User: The target is a bacterial DUF222 domain-containing protein, possibly just one domain of it.

Target sequence: MSTTAPTTWQDLAGQLTAEQRERLAANAGHLTEAELLAMARHWADYAQLQADLAAVPAPAGATRCSSWFRDGDEGPTRAAYGRCWVTGGGSVQLSCDQRADGSTAPWRVEVAVDQGLADLGQVQTRELAEALTAAADELDRLSGNPYPVDSTYHRCCGGIGRHVNCGRSSS

Starting binder sequence: MRMRRIRRILENLIQQSAAELAKVPDPLLMLQVRIPDDDDDGYDYFFVFYNKKTGDIQILRIGSR

In silico complex, binder last:
């Protein structure tokens, strides 16, 4: 379905919240009409995009997701965030990008430091190493780990991961 | 790809500025941000709409200069 292209932001008022309309009116005289129209178009499109994709479930392993947004010609996408480890000098965050069909790009580890690397002393370095190790383990799990689906140490056989034909010794 | 990278940069900046943004009473913020263009000597200009209650970030490119 198509409609006549809007020429002022007020043409879109029916697609905006009262708060959004108030913000546009408050910016009249400070922003150009083209800027105000772009904001209105953005908010109307943003609302429609969230509604259109509301049924797409978060990827397995995500604890939160961003809202959907447009990224050029690639179609709608959103960021999905997994576990995060906060250390004494930064953080380690798992994330992936999800597409509108629910599929994802590979999960990635994002490392942030609060200061330059000169701020990582002995303790902070060990904390970061532990966080990265934990993140790598979780990344393996989320990325369809080429090893067995669990990495559990099995006391009965000393094996790690998949537990084929291992009987319980006394069950 | 470029919008995804810009979004992550902005998310990090907002997180680093959380204490300062908490001082602003309005829960729905609009920020004007410029980010250097990788292919040009100029900047891309954005409106960033940040909802402090939900953490929602919306990004609107308004042009290059």

How does this 65-residue minibinder sit?

Model: All structures and binding outcomes here are predicted, not measured. The binder's helix lies against target strands around F69, D71, Y81, D97 and E110. Its sheet covers a helical patch including target M39, H42, W43 and Y46.

User: Take binder mutations R4E, E11Q and F47M. R4 touches target F69 and pairs with D97, E11 hydrogen-bonds to Y81, and F47 rests on L31, E35 and M39. What happens?

Model: The variant scores far below the start. Q11 and M47 make no lasting contact, while E4 sits near target D71, E74 and D97. Charge repulsion probably compounds the lost packing.

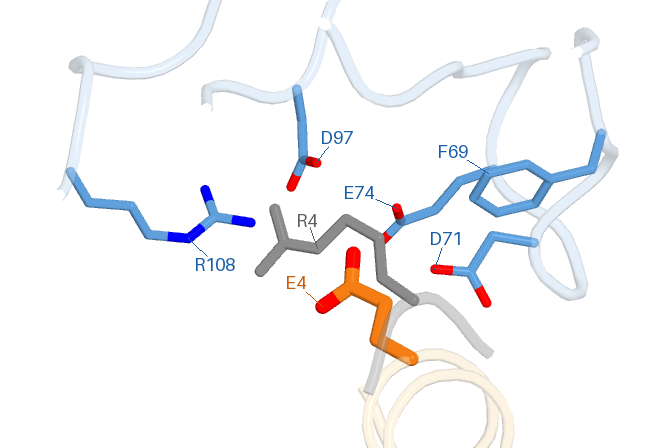
R4E near target F69, D71, E74 and D97, with the old side chain gray, the new one orange and target residues blue. Throughout, dashed lines are the polar contacts of just the one model drawn; some don't hold up in repeat predictions, and the text doesn't count them.

User: What about M3Q, F47H and Q58R? M3 lies against target D71, F47 covers the M39 patch, and Q58 hydrogen-bonds to H42 beside Y46.

Model: A much weaker binder is expected. It has no reliable predicted placement, so the contacts cannot explain why, though histidine may be too polar for that patch.

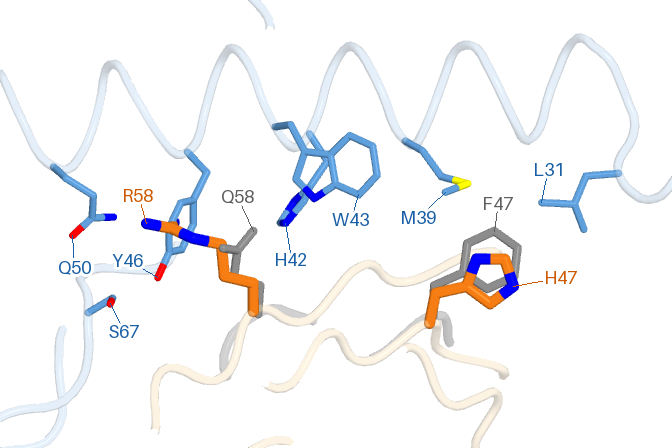
Q58R and F47H, overlaid on the starting pose, near target M39, H42 and Y46.

User: And E11S, F47L and L60K? E11 bonds to target Y81, F47 touches M39, and L60 nestles against A38, M39 and H42.

Model: This falls far below the start, with no dependable pose. Lysine plausibly puts a charge where the target favors hydrocarbon.

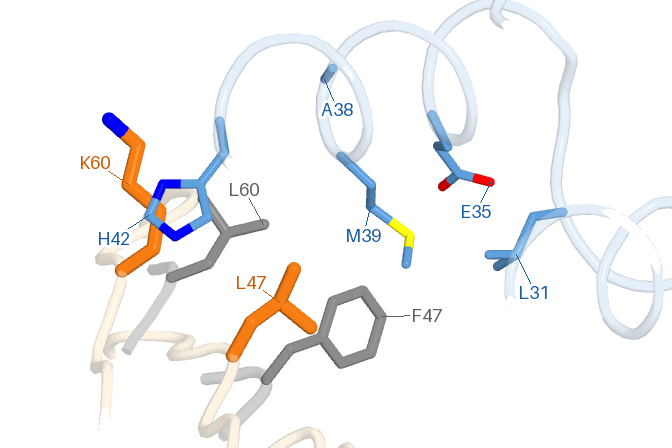
L60K and F47L beside target L31, A38, M39 and H42.

User: Suppose F47N, D56P and L60M? F47 and L60 share target M39, and D56 hydrogen-bonds to Y46 and S67.

Model: Predicted binding is far weaker, and the placement is uncertain. Asparagine gives up an aromatic surface, and proline cannot supply aspartate's side-chain bonds, so either could contribute.

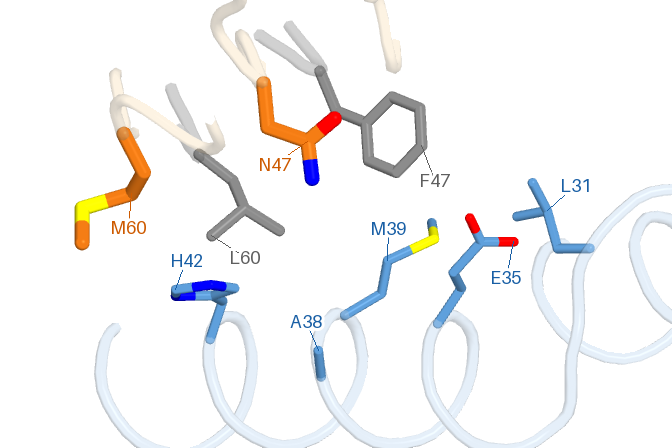
L60M and F47N near target L31, M39 and H42.

User: How do R2K, L10V and R34V fare? R2, in a loop, grazes target D71. Neither L10 in the helix nor R34 in the sheet holds a contact.

Model: The variant scores above the start, and all three mutations carry forward into the running best. K2 forms a salt bridge with target E74, while both valines stay off the interface. That bridge may help, but it is not tested alone.

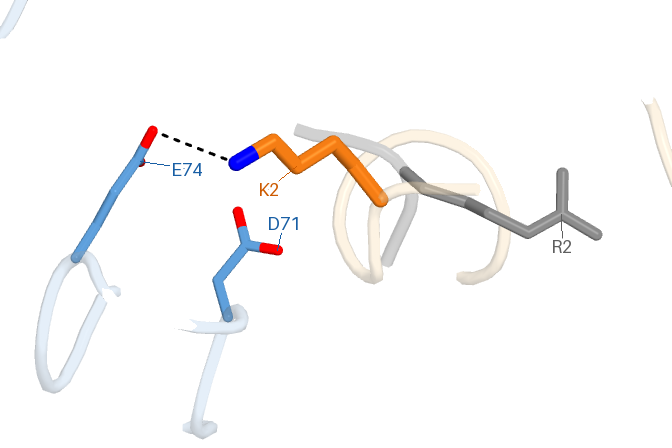
R2K beside target D71 and E74.

User: Consider R4G, Q32H and F49M. R4 now pairs with target D71, E74 and D97, Q32 brushes L31, and F49 sits against M39, H42 and W43.

Model: It scores far below the running best and finds no convincing pose. Glycine removes the positive charge and may loosen the helix, while methionine lacks F49's flat ring.

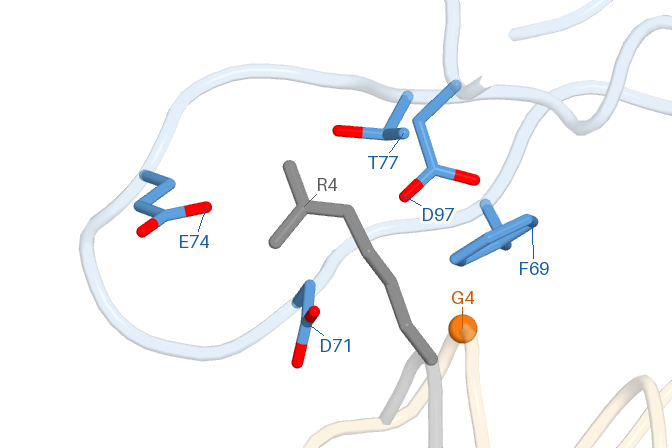
R4G near target F69, D71, E74 and D97.

User: What of R7Y, Q32E and Q58M? R7 leans on target F69, Q32 skims L31, and Q58 bonds to H42 and touches Y46.

Model: Expect a much weaker binder. Y7 keeps F69, E32 makes no lasting contact, and M58 touches target H42, W43 and Y46 without the hydrogen bond. Binder D56 also loses its bond to Y46. Added packing apparently does not compensate for these polar links.

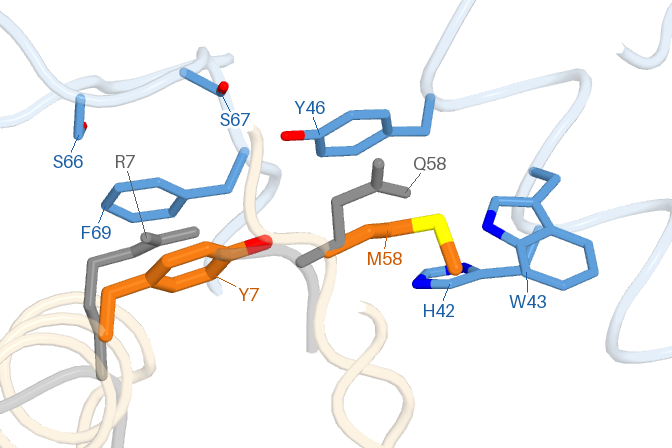
Q58M and R7Y with target H42, W43, Y46 and F69.

User: And L28Q, M30L and Q58K? L28 meets target R23 through packing and a backbone hydrogen bond, M30 touches M39, and Q58 bonds to H42.

Model: These land far below the running best. No trustworthy pose emerges, leaving the cause unclear.

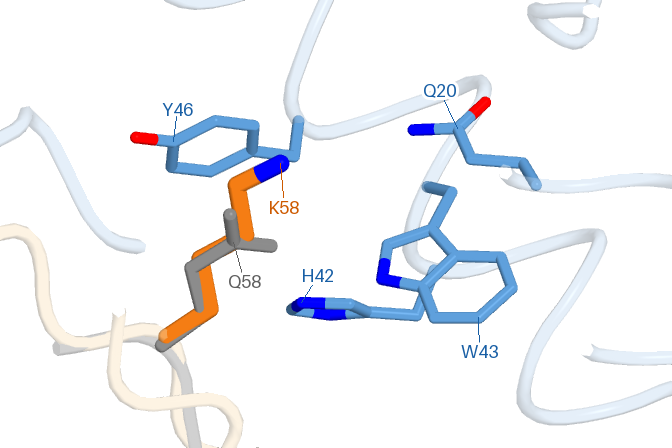
Q58K, overlaid on the running best's pose, near target H42, W43 and Y46.

User: How about I6T, R7H and M30L? I6 has no regular partner, R7 touches target F69, and M30 touches M39.

Model: The variant scores about level, so the running best stays. T6 remains free, H7 keeps F69, and L30 only grazes target L31 and M39. Binder K2 loses its E74 bridge as M1 gains a backbone bond to D71. Since M30L is tolerated here, L28Q or Q58K more likely explains the previous drop.

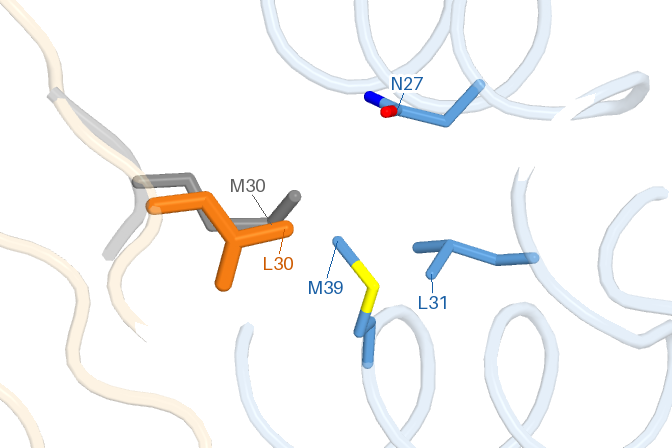
M30L beside target N27, L31 and M39.

User: Take L28W, Q32S and I59V. L28 lies against target R23, while Q32 and I59 only brush L31 and H42, respectively.

Model: This is expected to be a stronger binder, and it becomes the running best with all three mutations. W28 keeps the R23 backbone bond, packs against target E19, R23 and W43, and hydrogen-bonds to E19. S32 has no steady partner, V59 still brushes H42, and binder D26 loses its R23 salt bridge. Tryptophan's broad ring and NH donor are the likeliest explanation, though not isolated.

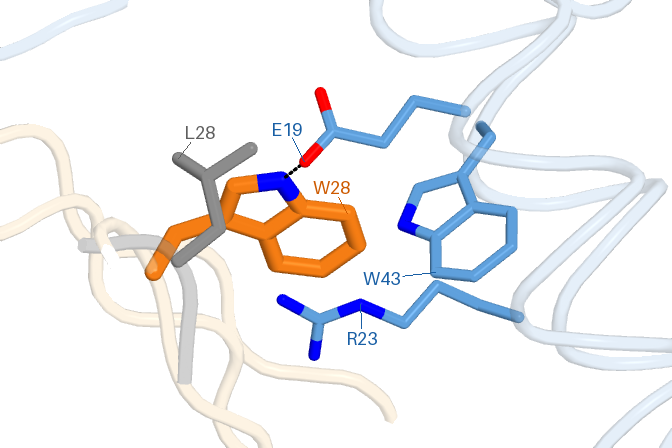
L28W with target E19, R23 and W43.

User: What about R8L, E11Q and D56S? R8 pairs with target E110 despite nearby R108, E11 bonds to Y81, and D56 to Y46 and S67.

Model: The variant drops far below the running best. L8 loses contact, Q11 merely skims Y81, and S56 keeps only Y46. Binder R4 also stops packing against F69 and D71. Losing polar anchors on both helix and sheet is probably costly.

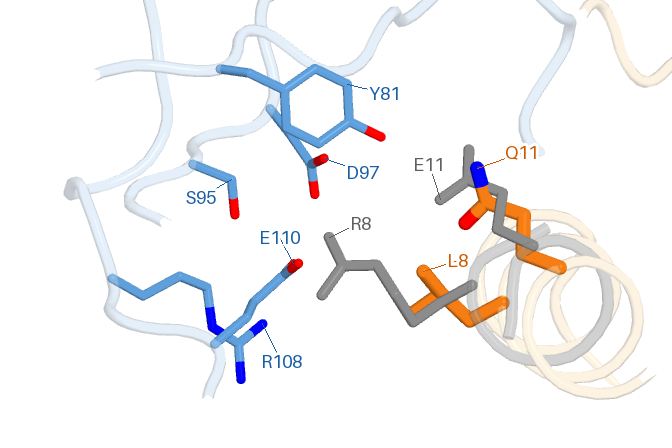
R8L and E11Q near target Y81, R108 and E110.

User: And M3I, R4H and F47W? M3 and R4 touch target F69 and D71, R4 pairs with D71 and E74, and F47 covers L31, E35 and M39.

Model: It scores below the running best. I3 and W47 preserve their contacts, but H4 has hydrogen bonds to D71 in place of salt bridges. Binder L60 also leaves target A38 and M39. Histidine's mostly neutral ring or tryptophan's bulk could be responsible.

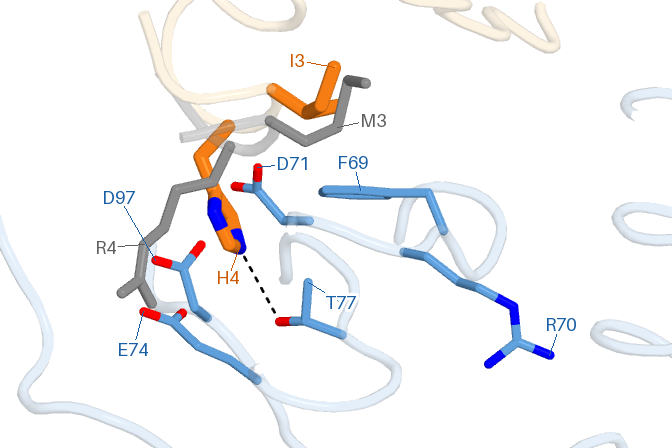
R4H and M3I near target F69, D71 and E74.

User: Suppose M3Q, R4K and I62V? M3 and R4 have those same partners, and I62 grazes target E35.

Model: A weaker binder is expected. Q3 keeps its contacts and adds a bond to the target R70 backbone, while V62 loses touch. K4 pairs with D97 instead of D71 and E74, hinting that arginine's broad charged group matters beyond charge alone.

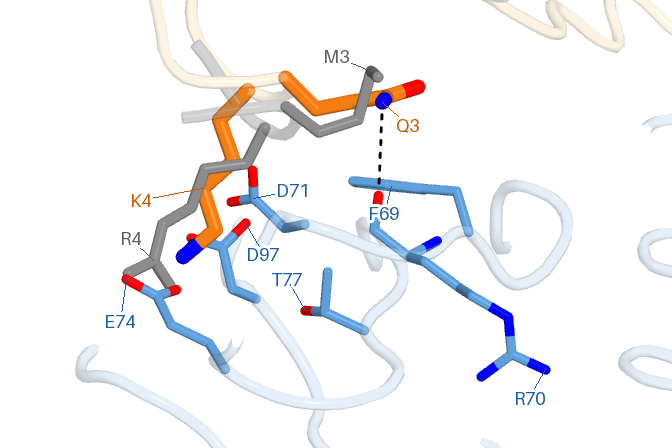
R4K and M3Q with target R70, D71, E74 and D97.

User: What do S17N, V24I and F46Y do? These binder helix, loop and strand positions have no steady target contacts.

Model: The variant scores about the same, probably because the new side chains also stay off the interface. The running best is unchanged.

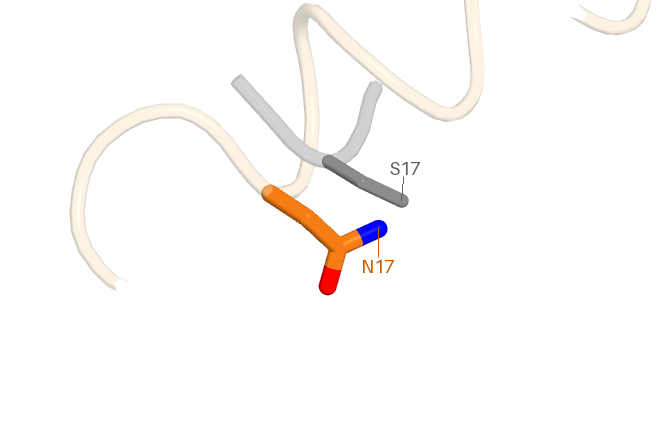
S17N, with no target residue close enough to draw.

User: And I6A, Y43D and F46Y? These binder helix and sheet residues also lack regular target partners.

Model: Predicted binding is essentially unchanged, and none carries forward. The replacements make no lasting contacts, and binder K2's lost packing against target D71 seems to cost little.

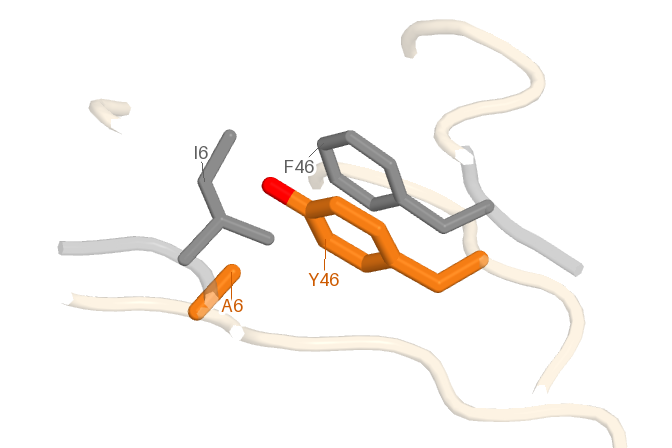
I6A and F46Y, with no target residue within drawing range.

User: How about K2L, R8L and F49E? K2 pairs with target E74, R8 with E110, and F49 rests on M39, H42 and W43.

Model: This scores far below the running best, without a reliable pose. Removing the positive partners and placing an acid against a largely nonpolar patch could both hurt.

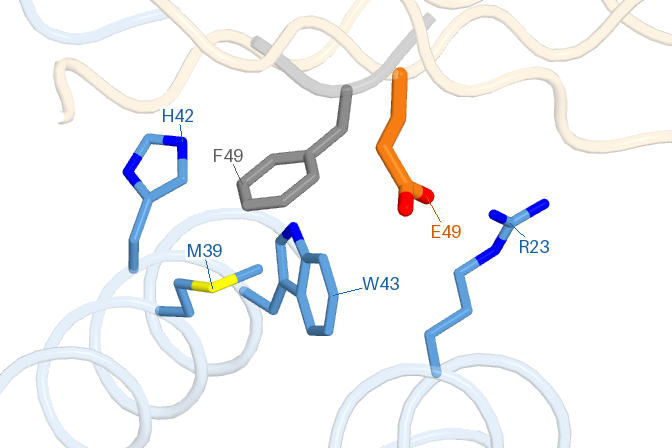
F49E near target M39, H42 and W43.

User: Which design comes out best overall?

Model: The one carrying R2K, L10V, L28W, Q32S, R34V and I59V. It scores above the start and has a confidently predicted interface.

Its sequence: MKMRRIRRIVENLIQQSAAELAKVPDPWLMLSVVIPDDDDDGYDYFFVFYNKKTGDIQVLRIGSR

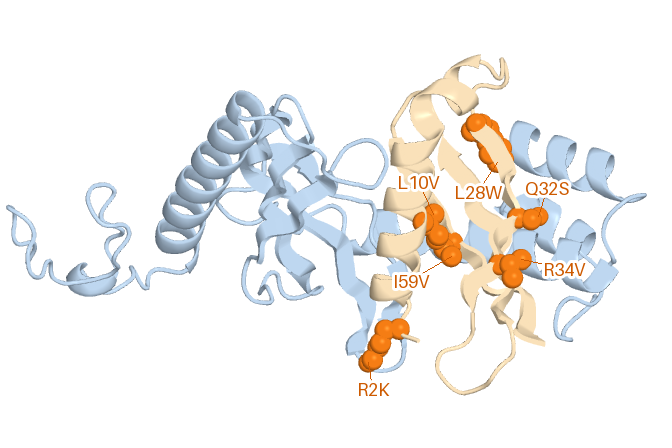
The whole complex, with the target pale blue, the binder pale orange and side chains differing from the start as orange spheres.

User: What does this target want from a binder?

Model: The predictions favor positive side chains facing the target's acidic strands: binder R4 toward D71 and E74, R8 toward E110, and, less clearly, K2 toward E74. On the sheet, they favor W28 against target E19, R23 and W43, with aromatic F47 and F49 and nonpolar L60 around target M39. They also favor polar partners: binder E11 for target Y81, D56 for Y46 and S67, and Q58 for H42.

Binder positions 6, 17, 24, 43 and 46 appear tolerant. The predictions argue against an acid at position 4, charges at 49 or 60, and smaller or polar replacements for F47. Because mutations always come in groups, each single-position preference remains an inference.